Substitutions in a minibinder against a putative Rosoideae serine/threonine protein kinase

The binder covers a short β-strand near the C-terminal end of the target sequence, along with the flanking loops and the edge of a helix. The target is a putative non-specific serine/threonine protein kinase from Rosoideae, and the sequence may represent only one domain. All structures and effects on binding described here are computed, not measured, and may be mistaken.

Target sequence: MPTLFLHFFLFLFTTTVTNLIPVVHSNYIEAQQQSLLHFKKSLDVTHSNPTKLITWNSSTDCCSWLGVTCSTNGRVVGLDLSGEHFSNRNIDNSSSLFQLQHLQSLNLAYNNFLGSSIPSAIEKLANLRYLNLSEAFFFWANSH

Starting binder, 64 residues: MEPQRLLVFEKDENGNPVLAGEFIMDPDAEETKIEIIKLSDGTELRIEYDPKKRSLIIFIDRPQ

Predicted starting complex, target first:
Amino acid sequence: MPTLFLHFFLFLFTTTVTNLIPVVHSNYIEAQQQSLLHFKKSLDVTHSNPTKLITWNSSTDCCSWLGVTCSTNGRVVGLDLSGEHFSNRNIDNSSSLFQLQHLQSLNLAYNNFLGSSIPSAIEKLANLRYLNLSEAFFFWANSH
Amino acid sequence: MEPQRLLVFEKDENGNPVLAGEFIMDPDAEETKIEIIKLSDGTELRIEYDPKKRSLIIFIDRPQ
Repeated sequence: MPTLFLHFFLFLFTTTVTNLIPVVHSNYIEAQQQSLLHFKKSLDVTHSNPTKLITWNSSTDCCSWLGVTCSTNGRVVGLDLSGEHFSNRNIDNSSSLFQLQHLQSLNLAYNNFLGSSIPSAIEKLANLRYLNLSEAFFFWANSH
Repeated sequence: MEPQRLLVFEKDENGNPVLAGEFIMDPDAEETKIEIIKLSDGTELRIEYDPKKRSLIIFIDRPQ
């Protein structure tokens, strides 16, 4: 019984530790990159001459991209896409932009959202302190 | 141009939308308009509209 008891205890301990330790650093860096690339894919740049978005690609760290500001621990805290002159009619509650939960500053000024409404999913940006929508052509109808 | 309305909603205990405030953007106004809308959780929205620059900036101040 002592040998069987020790074997069972080590199995449970190993399984519990292995299954309960997420790789936090790796997870949020990859997730942020994928969210930003997915958002970029939704933009229409046909009549744009982008200067920031051209630096965004799957081969580089998103914290090195123009328009992206990261904290010292690698979280995206600022997004400045002002003046990129893209179009986006498809911003809605499912936009991957709203997965950037540490975002504190969002500047979308001087782009064209083609009369889109501001989606309620903006509430998911619980750390947001600054929102610039100057000349972004959102629809300002009486809706929540 | 007609004034535009920005309606600000918050959720009640049941998740239903409740109007917390309204901000009127008059493109023909002469001066910058700044208003503070206070939410029930203590959050303050400072909405700054400059009709000459056509800028709309929202500062969000959350309780600690």

At the start, the binder's fifth strand pairs with the target backbone, placing binder L56, I58 and I60 opposite target L133, L131 and R129, respectively. Each step is made on the running best and compared with it.

Step 1. I58D alters the middle of the binder's fifth strand, where isoleucine packs against target L131 and shares a backbone hydrogen bond with it. The predicted loss is large, and the substitution is dropped. No reliable bound arrangement emerges. Aspartate probably fails because it puts a charge against a hydrophobic partner and is poorly suited to a β-strand.

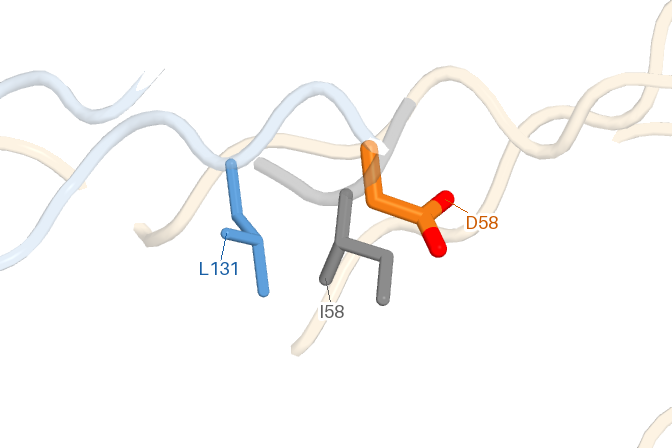
I58D beside target L131, with the variant laid onto the earlier pose; in the close-ups the old side chain is gray, the new one orange and target residues blue. Throughout, dashed lines are the polar contacts of just the one model drawn; only those that persist from model to model count as bonds in the text.

Step 2. Q4I and L7T both fall in the binder's first strand, where Q4 grazes target W140 and L7 has no lasting target contact. The pair is predicted to be strongly deleterious and is discarded. Neither new residue holds a contact, the binder shifts, and its L6 leaves target W140. That lost packing may contribute, but the two substitutions cannot be judged separately.

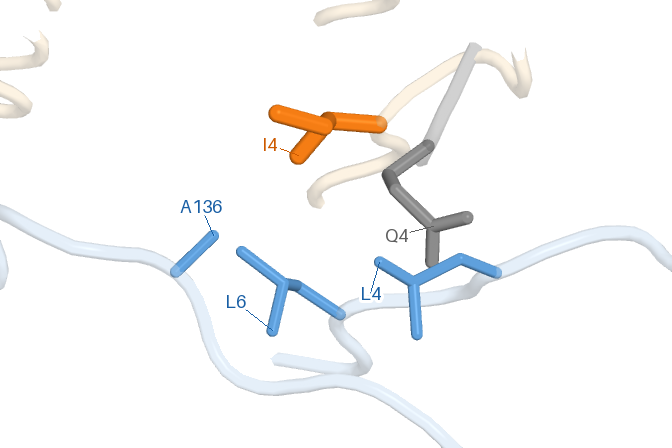
Q4I with target L4, L6 and A136, the old binder laid onto the new pose.

Step 3. K11R exchanges one positive side chain for another in the first strand, where lysine forms a salt bridge with E123 on the target helix. Predicted affinity increases, and the variant becomes the running best. Arginine keeps the salt bridge and also packs against E123, while a shift in pose brings binder Q4 onto target F139. The broad, flat guanidinium group plausibly offers more contact surface than lysine's amine.

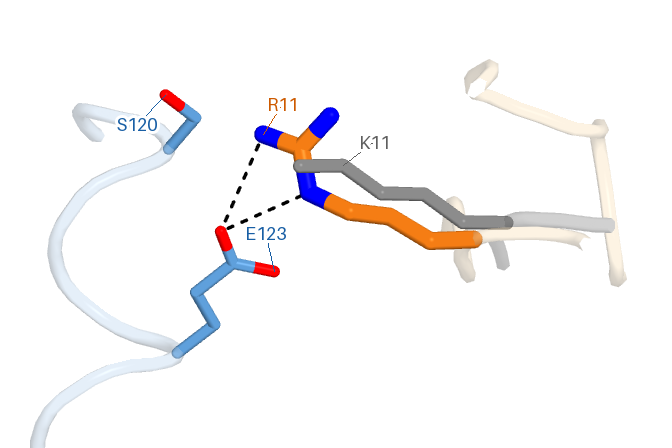
K11R with target S120 and E123.

Step 4. Q4R and I60R are made together. Binder Q4 rests on target F139, while I60, in the fifth strand, packs against target L128 and R129 and hydrogen-bonds to the R129 backbone. The variant comes out far behind in the prediction and is set aside. It has no dependable pose. Replacing a hydrophobic strand residue with a positive one beside target R129 is a plausible cause, although Q4R may share the blame.

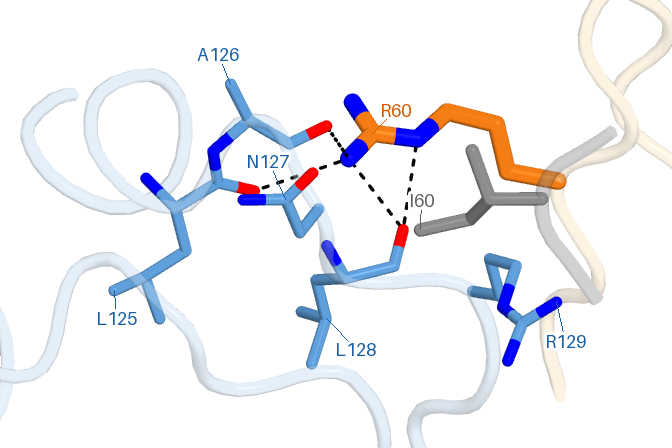
I60R with target L125, A126, N127, L128 and R129.

Step 5. Q4K alone replaces the first-strand glutamine that lies against target F139. The result is a predicted loss, so Q4 stays. Lysine packs instead on L6 of the target, near its N-terminus. Giving up the F139 contact may be the cost, and a neutral amide may suit these nonpolar surroundings better than a charge.

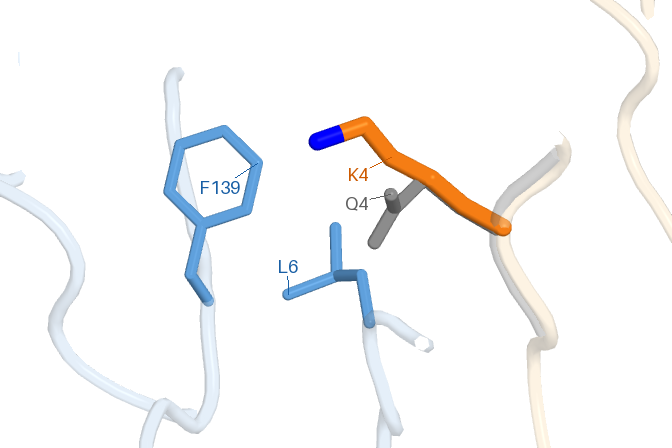
Q4K with target L6 and F139, the old binder laid onto the new pose.

Step 6. L7R and P17E change the first and second strands, where binder L7 only brushes target W140 and P17 makes no steady contact. Together they are predicted to be beneficial, and both enter the running best. R7 pairs backbone to backbone with target S143, and E17 hydrogen-bonds to target H144. In the shifted pose, binder Q4 leaves target F139 and joins M25 and L56 against target W140. A closer fit to the target's C-terminal tail could explain the gain, which belongs to the pair.

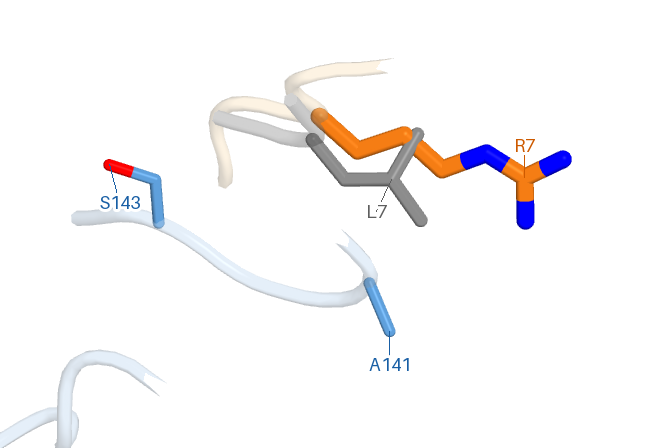
L7R with target A141 and S143.

Step 7. M25F and I58V replace the second-strand methionine that packs on target W140 and the fifth-strand isoleucine that packs on target L131. Predicted affinity decreases, and neither is kept. As the pose moves, F25 finds no steady partner. V58 retains the backbone bond to L131 but packs on target L6 instead. The rigid ring may fit W140 less well than methionine, and valine may be too short to cover L131; either could account for the loss.

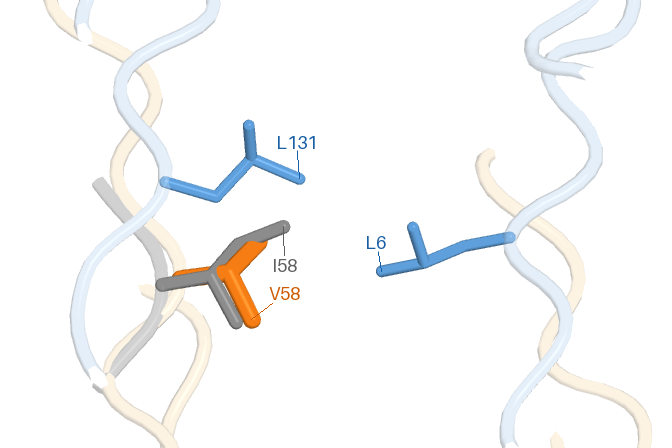
I58V with target L6 and L131, the old binder laid onto the new pose.

Step 8. R62F lies in the loop after the fifth strand, where arginine hydrogen-bonds to the backbone of target L125, A126 and L128 and packs on A126. The substitution is predicted to be neutral, and R62 is retained. Phenylalanine packs against those same residues and target E123. The binder moves, bringing its R5 to target S116 and its L6 to S116 and S117, while its L6 loses target W140 and its R11 loses target E123. New packing appears roughly to offset the contacts given up.

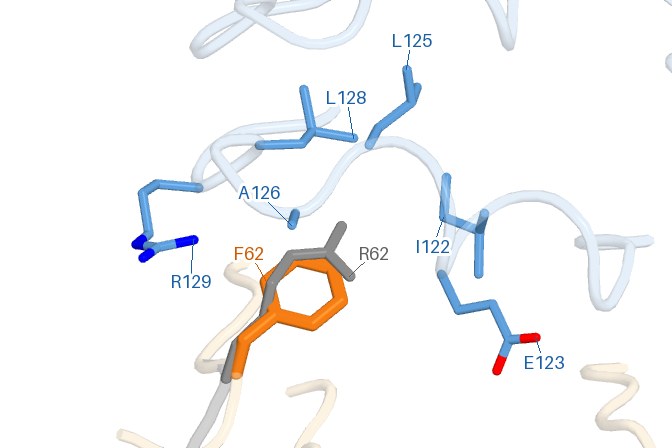
R62F with target I122, E123, L125, A126, L128 and R129, the old binder laid onto the new pose.

Step 9. R5F and L56K affect the first and fifth strands. Binder R5 lightly touches target W140 and A141, while L56 packs on target L133 and W140 and hydrogen-bonds through its backbone to L133 and S134. A large predicted loss rules out the pair. F5 makes no stable contact, and K56 keeps the backbone bonds and L133 packing but loses W140. In the altered pose, binder Q4 and M25 also leave W140, and R11 stops packing on target E123. Lysine may disrupt the nonpolar cluster around the tryptophan, though its effect is not isolated.

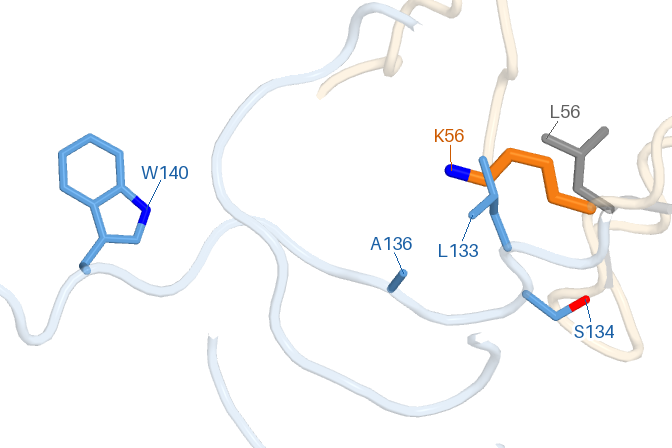
L56K with target L133, S134, A136 and W140.

Step 10. F59D replaces the fifth-strand phenylalanine that packs against target Y130. This variant comes out behind in the prediction, and F59 remains. Aspartate makes only glancing contact with target R129 and Y130. The nearby positive charge apparently does not compensate for the loss of ring-to-ring packing.

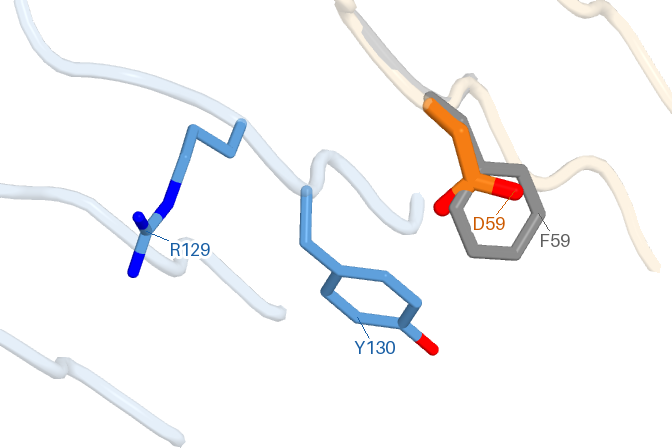
F59D with target R129 and Y130.

Step 11. E17P restores the second-strand proline in place of the glutamate bonded to target H144, and F59Y adds a hydroxyl to the ring lying on target Y130. Predicted affinity is essentially unchanged, so the running best stands. P17 has no persistent contact, while Y59 still packs on Y130. Unless the effects cancel, either ring serves at position 59 and the H144 bond matters little, which would point to L7R as the main contributor in step 6.

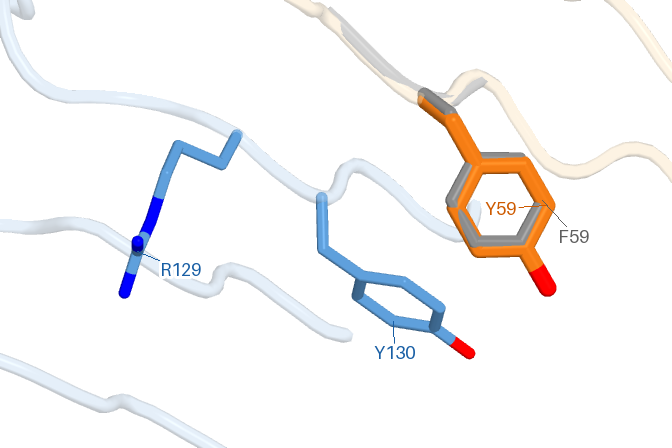
F59Y with target R129 and Y130.

Step 12. I60D and R62L alter the fifth strand and the following loop. Binder I60 packs on target L128 and R129 and pairs with the R129 backbone, while R62 hydrogen-bonds to the backbone of target L125, A126 and L128. The combination is predicted to be severely deleterious and is not adopted. No convincing pose is found. Since position 62 tolerates phenylalanine, I60D is the likelier cause, consistent with step 4, although neither step tests position 60 alone.

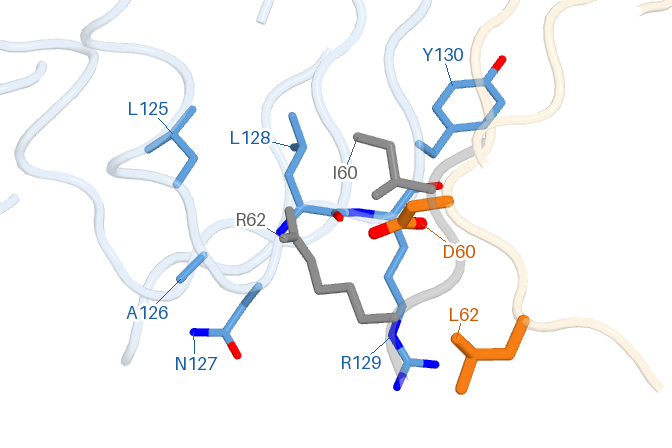
R62L and I60D with target L125, A126, N127, L128, R129 and Y130, the variant laid onto the earlier pose.

Step 13. R7A and I57F replace the first-strand arginine paired with the backbone of target S143 and the fifth-strand isoleucine packed on target Y130 and N132. Predicted affinity falls sharply, and both are rejected. A7 merely skims target W140 and N142. F57 keeps isoleucine's partners, but the pose shifts and binder L56 loses its backbone-to-backbone bond with target S134. Weaker pairing along either strand may be responsible.

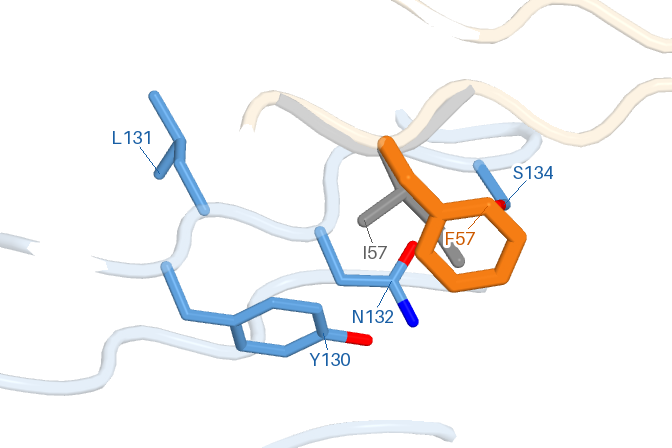
I57F with target Y130, L131, N132 and S134.

Step 14. I47F changes a fourth-strand residue with no consistent target contact. It is predicted to be deleterious, and I47 is kept. Phenylalanine does not engage the target either, so the contacts leave the result unexplained. The larger ring might disturb the binder's own packing.

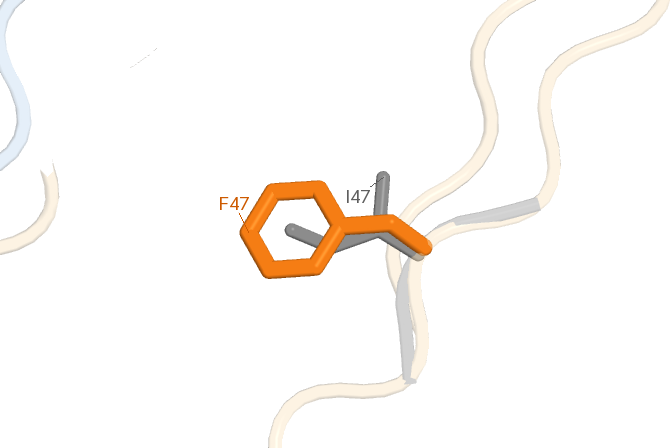
I47F, with no target residue close enough to be drawn.

Step 15. F9M and E10T are neighbours in the first strand, where F9 packs on target N142 and H144 and E10 has no regular partner. The pair yields a predicted gain and is carried forward. M9 forms a backbone bond with target I118 and packs on P119 and S120, while T10 hydrogen-bonds to target E123. With the binder repositioned, its Q4 meets target F139 and its R5 and L6 meet target S116; its L6 leaves W140 and its R11 leaves E123. The strand seems better seated along this target loop, and removing a negative charge near E123 may help, but neither substitution is tested alone.

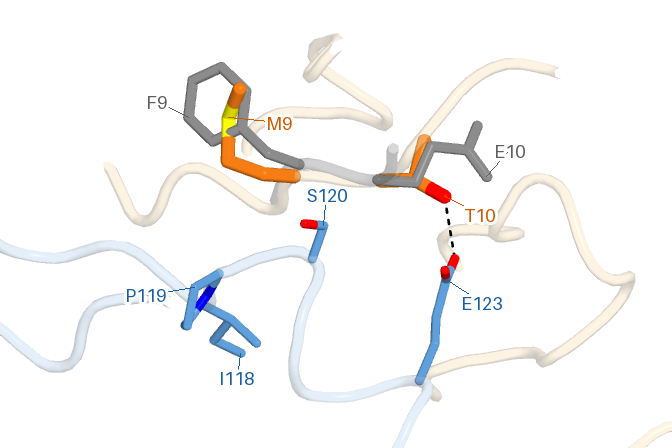
F9M and E10T with target I118, P119, S120 and E123, the old binder laid onto the new pose.

Step 16. I57V removes a methyl group from the fifth-strand residue packed on target Y130. The variant falls far behind in the prediction, and I57 stays. Valine touches target Y130 and N132, and in the shifted pose binder R11 regains its salt bridge with target E123 and R62 bonds to the target L128 backbone. However, binder R5 loses target S116, and L6 loses S116 and S117. Local contacts do not explain so large an effect, which may reflect the loosened first strand.

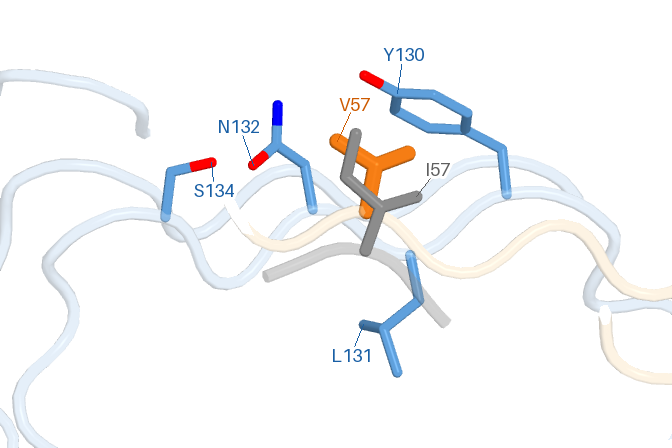
I57V with target Y130, L131, N132 and S134.

The best design overall comes from step 15 and carries L7R, F9M, E10T, K11R and P17E. It is far ahead of the start in the prediction, and its interface is modelled with confidence.

Final binder: MEPQRLRVMTRDENGNEVLAGEFIMDPDAEETKIEIIKLSDGTELRIEYDPKKRSLIIFIDRPQ

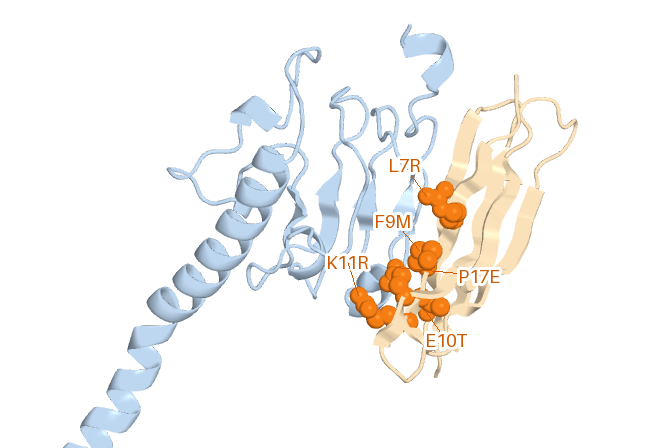
The whole final complex, with the target pale blue, the binder pale orange and side chains that differ from the start as orange spheres.

The predictions favor a binder whose fifth strand pairs with target R129 through S134 and presents uncharged, largely hydrophobic side chains. Binder L56 covers target L133, I58 covers I118, L131 and L133, and I60 covers L128 and R129. Against target Y130, they favor isoleucine at binder position 57 and an aromatic ring at 59. Arginine at 62 bonds to the target loop backbone, though phenylalanine does about as well, and the unvaried R54 forms a salt bridge with target E135.

The favored first strand runs along target S116 through S120, with backbone bonds from binder R7 and M9 and hydrophobic packing from L6. Neutral Q4 rests on target F139, and the small, polar T10 bonds to target E123. Binder R11 and E17 both end up hydrogen-bonded to target S120, so their earlier contacts with E123 and H144 appear dispensable.

The predictions argue against aspartate at binder positions 58 and 59, lysine at 4, valine at 57 and phenylalanine at 47. Charges at 56 and 60 and phenylalanine at 57 also look unfavorable, although that evidence comes only from paired substitutions.